# An antibody Fv against stage III sporulation protein AG

The target is stage III sporulation protein AG from Eubacteriales: MSGNSCVSTEYERQLGKELAEILEQMEGVGAVKVMLTLSEKKEGGSSFYESGNLPKVSGVLVVAQGGENPGIKQKILEAVEALFQIESHKISIVKKKP

The starting Fv, numbered sequentially along each chain: VH: QVQLQESGPGLVKPSETLSLTCTVSGFSDSTNYWHWVRQAPGKGLEWLGVISGGGSTNYNTPFTSRLTISVDTSKNQFSLKLSSVTAADTAVYYCARQRGFTIYHWGQGTLVTVSS VL: EIVLTQSPDFQSVTPKEKVTITCRASQSGFPLIHWYQQKPDQSPKLLIKHASFLVSGIPSRFSGSGSGTDFTLTINSLEAEDAATYYCQQGNLYTTTFGQGTKLEIK

All structures and outcomes here are computed, and statements about binding reflect predicted interface quality, untested by experiment.

## CDR-L1 and CDR-L3 around target L83

The first candidate carries VL L32→S/N92→F. In the starting design, the initial incumbent, VL L32 rests against target I22 and L83, while VL N92 hydrogen-bonds to the backbone of target A82 and touches L83 and Q85. The pair underperforms in silico and is dropped. The variant cannot be placed reliably on the target, so its contacts are unknown. Serine plausibly gives up hydrophobic cover, and the phenylalanine side chain cannot make the hydrogen bond, but neither mutation can be blamed alone.

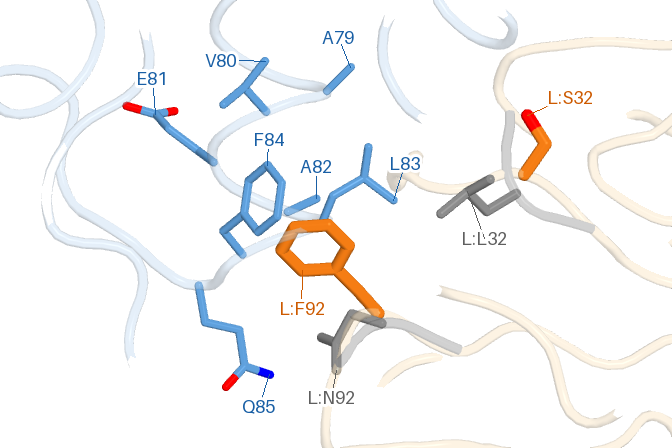
VL L32→S/N92→F overlaid on the earlier pose, with old side chains gray, new ones orange, and target residues including A82, L83 and Q85 blue. Only one of the repeated predictions is pictured each time, with dashes for its possible hydrogen bonds; the text goes by what most predictions agree on, which may be fewer bonds.

## The VH loops and target residues 50–56

In VH G54→H/VL F53→L, the glycine being replaced only grazes target E50, S51 and G52, and the phenylalanine lies against target Q25. The prediction is essentially unchanged, and the incumbent stays. VH H54 finds no lasting partner, VL L53 keeps the Q25 contact, and VL F30 gains target M26 as VL N92 loses Q85. Covering Q25 apparently does not require an aromatic ring.

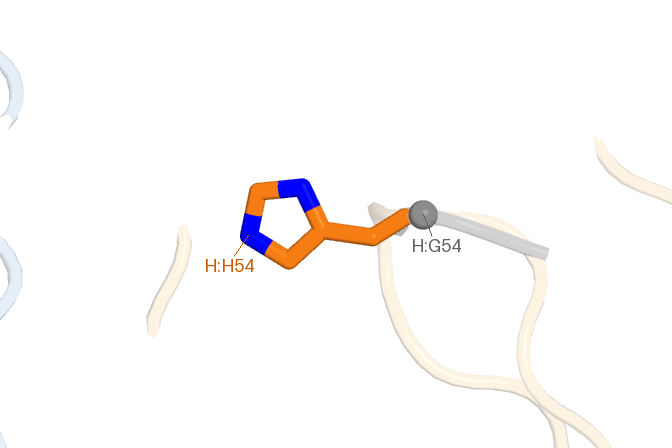
VH G54→H, with the old binder overlaid on the new pose and no target residue near enough to draw.

VH S56→P removes a serine that hydrogen-bonds to the target backbone at G52, N53 and L54 and sits against the latter two. This candidate draws level in silico and is not kept. Proline preserves the contact with N53 and L54 without the hydrogen bonds. Those bonds may be worth little, as is common where water competes for an exposed loop.

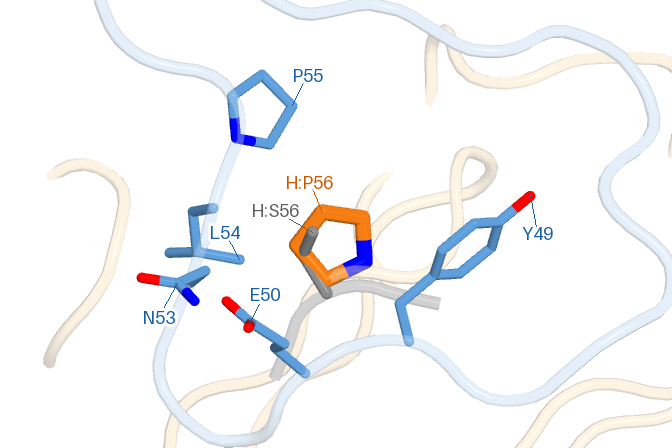
VH S56→P near target N53, L54 and P55, with the old binder overlaid on the new pose.

VH G54→D puts a charge where glycine skims target E50, S51 and G52. Predicted affinity holds steady, and glycine remains. The aspartate merely brushes target N53, L54 and K56, forming no salt bridge with the lysine. Since histidine also fails to engage, this position seems too peripheral to matter much.

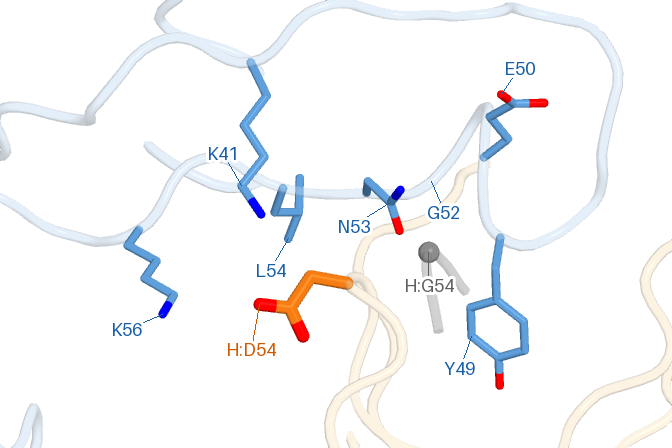
VH G54→D beside target G52, N53, L54 and K56.

The next candidate, VH S56→G/F101→L, changes both the serine bonded to the target's G52–L54 backbone and a CDR-H3 phenylalanine that contacts target L15, E18, I22, L83 and F84. It comes out ahead in the prediction and becomes the incumbent. VH G56 hardly meets the loop. VH L101 lies against target L15 and E18, and its backbone now hydrogen-bonds to E18. The smaller leucine may let the main chain settle closer to the glutamate, although the effects of the two mutations cannot be separated.

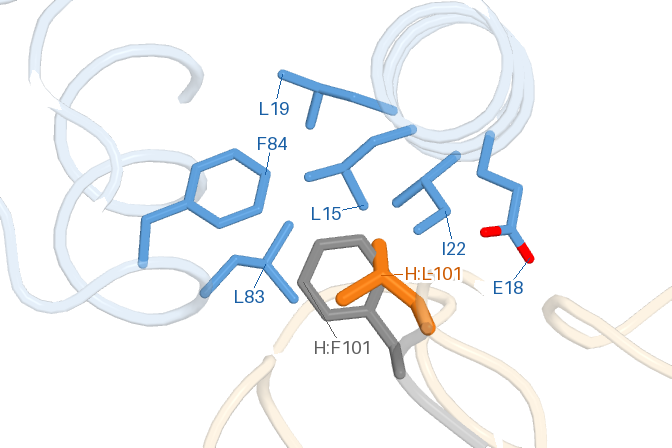
VH F101→L among target L15, E18, I22, L83 and F84.

VH G55→L adds a side chain to a glycine that has no consistent target contact. The mutation is expected to reduce affinity and is discarded. Leucine does reach target P55, so the contacts do not explain the loss. Perhaps the CDR-H2 turn depends on backbone angles that glycine adopts more easily.

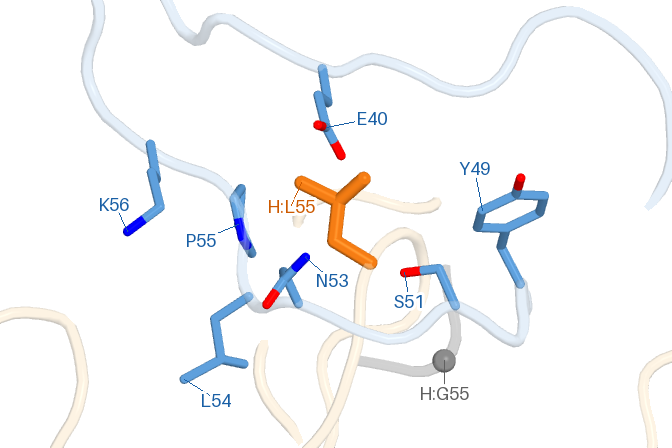
VH G55→L near target L54, P55 and K56, with the old binder overlaid on the new pose.

VH R99→T/VL Y94→Q alters both chains. The arginine lightly touches target Q14 and E18, while the tyrosine contacts target L54, F84 and Q85 and hydrogen-bonds to the F84 backbone. The result is a tie in silico, and neither mutation is retained. VH T99 remains marginal, whereas VL Q94 keeps L54 and bonds to the backbone of target P55. VH V50 also gains L54, but VL S52 loses its bond to target Q25, and VL N92 and L93 lose interactions with target L83. The new interactions may offset those surrendered.

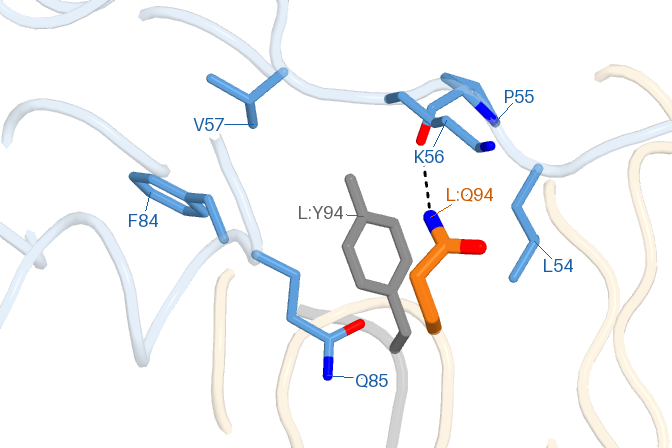
VL Y94→Q with target L54, P55, F84 and Q85.

VH G56→Q lengthens a residue that scarcely reaches target G52, N53 and L54. The candidate comes out behind in the prediction, so glycine stays. Glutamine makes fuller contact with N53 and L54, to no benefit. Taken with the serine and proline variants, this suggests that the site favors compact residues, possibly because a long, flexible side chain is costly to immobilize.

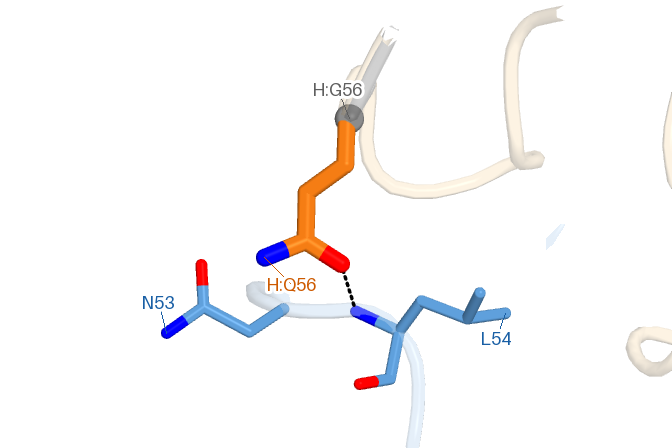
VH G56→Q beside target N53 and L54, with the old binder overlaid on the new pose.

## The loops facing the target helices

VL N92→Y replaces the asparagine that bonds to the backbone of target A82 and touches L83. It underperforms in silico and is set aside. Tyrosine leans on A82 and L83 without the hydrogen bond, and nearby VL Y94 trades target F84 and Q85 for P55. A bulky ring here seems to disturb CDR-L3, which would also fit the earlier candidate containing VL F92.

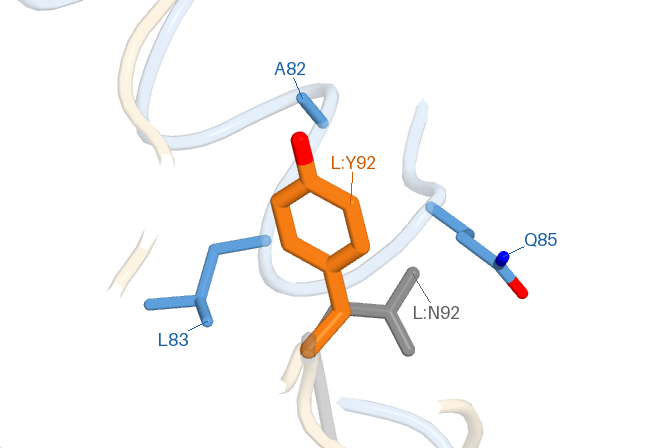
VL N92→Y with target A82, L83 and Q85.

VH G100→V changes a glycine that makes only glancing contact with target Y11, L15 and E18. Valine is expected to enhance affinity, and it joins the incumbent. It nestles against target Q14, L15 and E18, while VH T31 gains Q14 and VH S30 bonds to target S8. Some interactions lapse: the bonds from VH T102 to target E18 and from VL S52 to target Q25, and the contact of VL L93 with target L15. Filling space against the helix with a small hydrophobic group probably outweighs these losses.

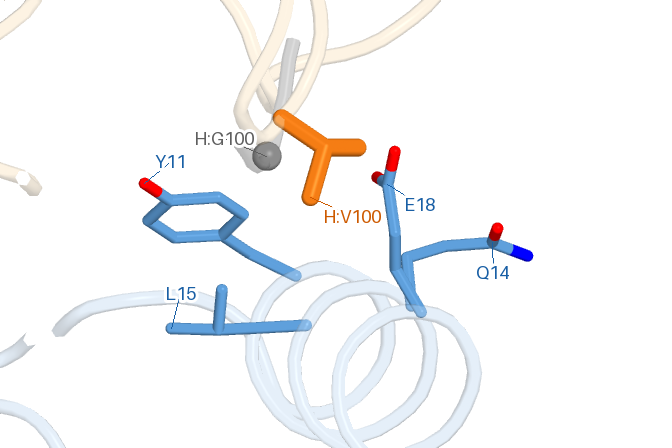
VH G100→V with target Y11, Q14, L15 and E18.

Next door, VH R99→Y replaces an arginine that now grazes only target Q14. The prediction does not separate the two designs, and arginine is kept. Tyrosine is just as distant from Q14, while VH T31 loses that residue and VL H50 no longer rests against target E18. Arginine, threonine and tyrosine all remain on the fringe, suggesting that this side chain contributes little.

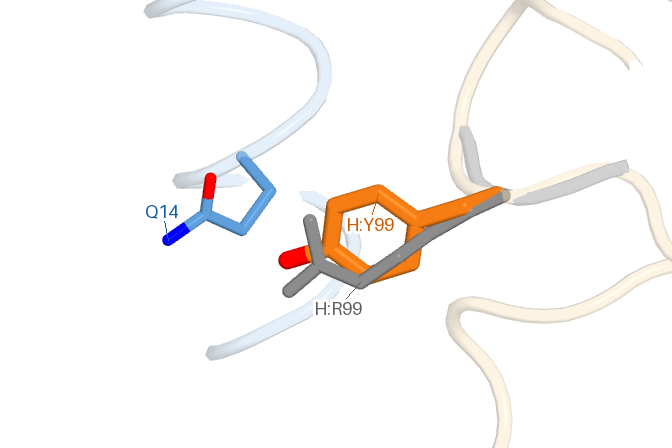
VH R99→Y near target Q14.

VL P31→T exchanges a CDR-L1 proline that just reaches target I22. The candidate outperforms the incumbent in silico and takes its place. Threonine itself holds no stable target contact. Elsewhere, VL L93 regains target L15 and VH S30 loses its bond to target S8. The contacts offer no clear explanation, though releasing the proline's backbone constraint might help the flanking VL F30 and L32 to settle.

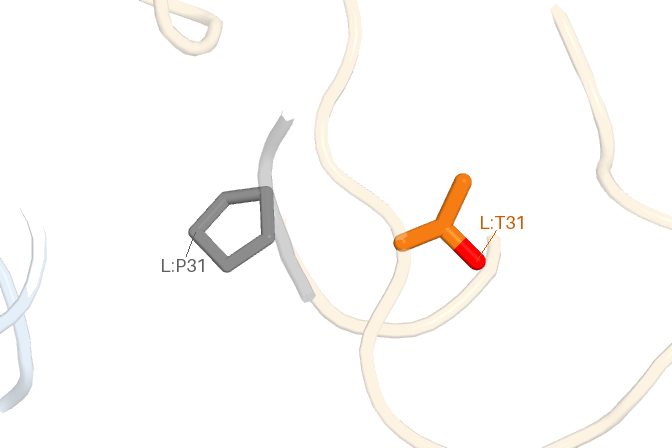
VL P31→T, with the old binder overlaid on the new pose and no target residue within drawing range.

## CDR-L2 and the aromatic position of CDR-L3

VL F53→R introduces a positive charge where phenylalanine covers target Q25. Expected affinity is about the same, and the incumbent stands. Arginine keeps the Q25 contact and forms a salt bridge with target E21, while the VH L101 backbone loses its bond to target E18. An exposed salt bridge often repays little more than the cost of desolvating its charges, which may be the case here.

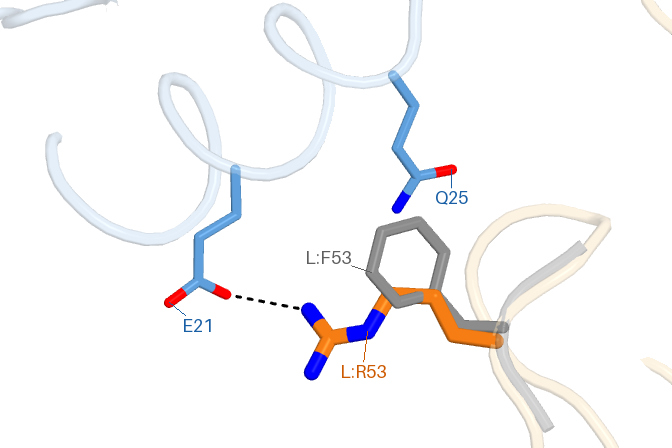
VL F53→R with target E21 and Q25.

VL Y94→F removes only a hydroxyl. In the incumbent, this tyrosine lies against target L54, F84 and Q85 and hydrogen-bonds to the target backbone at P55, V57 and F84. Phenylalanine comes out behind in the prediction and is rejected. The ring touches L54 and P55, but the hydrogen bonds and the F84 and Q85 contacts are gone. VL F30 also loses target A82 and L83, and VH L101 loses its bond to target E18. The hydroxyl appears to hold the ring in place, and perhaps the surrounding loops with it.

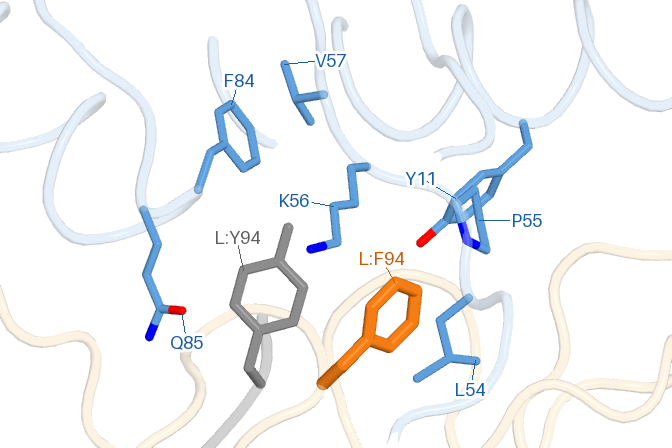
VL Y94→F among target L54, P55, V57, F84 and Q85.

VL S52→T adds a methyl group to a serine that, in this incumbent, again hydrogen-bonds to target Q25. The two perform alike in silico, so serine stays. Threonine only brushes Q25, and VH L101 loses both its bond and its contact with target E18. The Q25 hydrogen bond therefore looks dispensable.

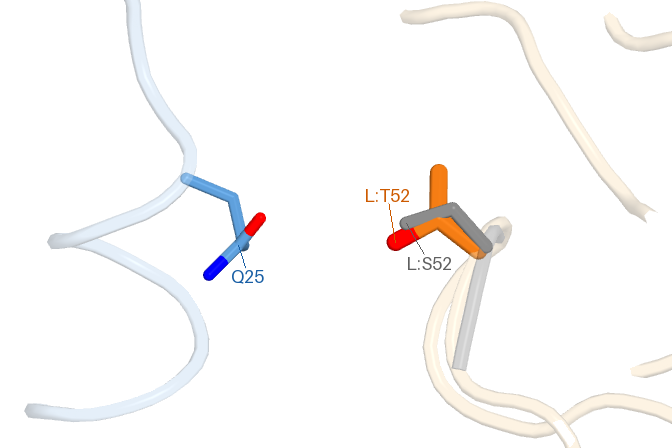
VL S52→T beside target Q25.

With VL Y94→V, a short branched residue replaces the tyrosine that spans target L54, F84 and Q85 and bonds to the nearby backbone. This is expected to reduce affinity, and tyrosine is retained. Valine touches only L54, while VL F30 loses target I22 and VH L101 its bond to target E18. Both nonpolar replacements thus fall behind, whereas glutamine, which bonds to the target backbone, holds level in its paired candidate. The likely requirement is a long side chain with a polar tip.

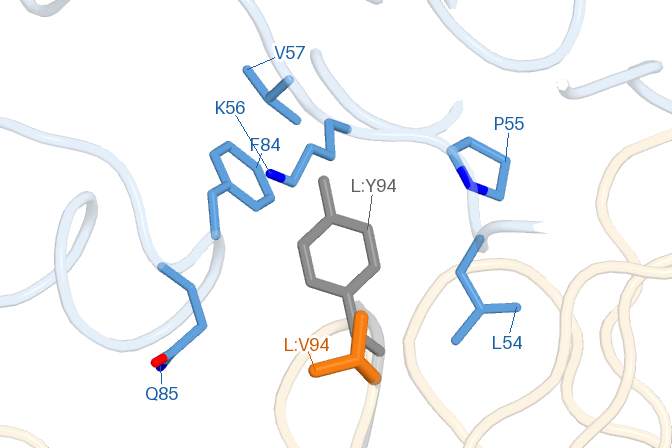
VL Y94→V with target L54, P55, V57, F84 and Q85.

VL H50→N replaces a histidine that hydrogen-bonds to target E18, contacts E18 and I22, and bonds through its backbone to target Q25. The prediction shows no real difference, leaving the incumbent in place. Asparagine keeps the E18 bond and the I22 contact but gives up the rest, and the VH L101 bond to E18 also lapses. The interactions it preserves may be the ones that matter at this position.

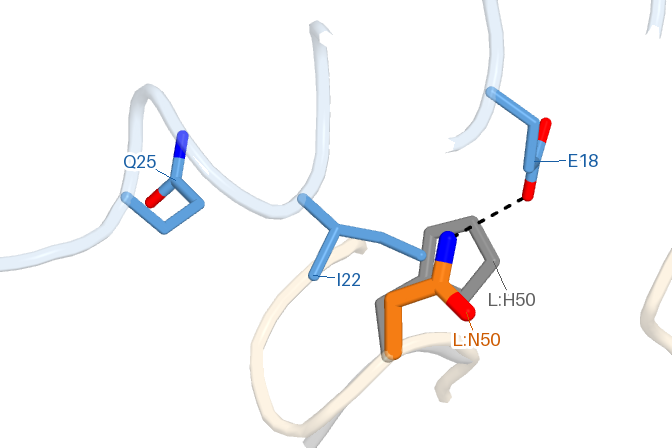
VL H50→N with target E18, I22 and Q25.

## The interface as a whole

The best design carries VH S56→G/G100→V/F101→L and VL P31→T. It comes out far ahead of the start in the prediction, although its interface is modelled with only moderate confidence.

Its sequence: VH: QVQLQESGPGLVKPSETLSLTCTVSGFSDSTNYWHWVRQAPGKGLEWLGVISGGGGTNYNTPFTSRLTISVDTSKNQFSLKLSSVTAADTAVYYCARQRVLTIYHWGQGTLVTVSS VL: EIVLTQSPDFQSVTPKEKVTITCRASQSGFTLIHWYQQKPDQSPKLLIKHASFLVSGIPSRFSGSGSGTDFTLTINSLEAEDAATYYCQQGNLYTTTFGQGTKLEIK

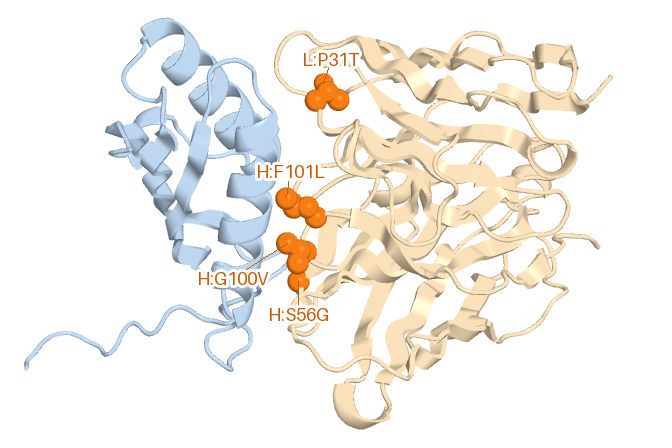
The final complex, with the target pale blue, the binder pale orange, and side chains that differ from the start as orange spheres.

The predictions favor hydrophobic cover for the target's helices. VH V100 and L101 supply aliphatic side chains against target L15 and E18, with the valine's benefit shown on its own and the leucine's only in a pair. VL F30 and L32 cover target I22 and L83, and VL L93 meets target L15 and F84. Alongside them, VH T31 and Y33 engage target Y11.

Among polar groups, the clearest preference is at VL 94, for a side chain such as tyrosine that can reach and hydrogen-bond to the target backbone. At VL 50, either histidine or asparagine serves as a partner for target E18. Asparagine is favored over an aromatic ring at VL 92, even though its bond to target A82 is absent from the final model. Residues with little direct contact also count: the predictions prefer threonine to proline at VL 31, glycine to leucine at VH 55, and a compact residue at VH 56.

The substitutions tried at VH 54, VH 99, VL 52 and VL 53 make little predicted difference, even when they add a salt bridge. The changes to avoid are bulk at VH 55, VH 56 or VL 92, and a purely nonpolar side chain at VL 94.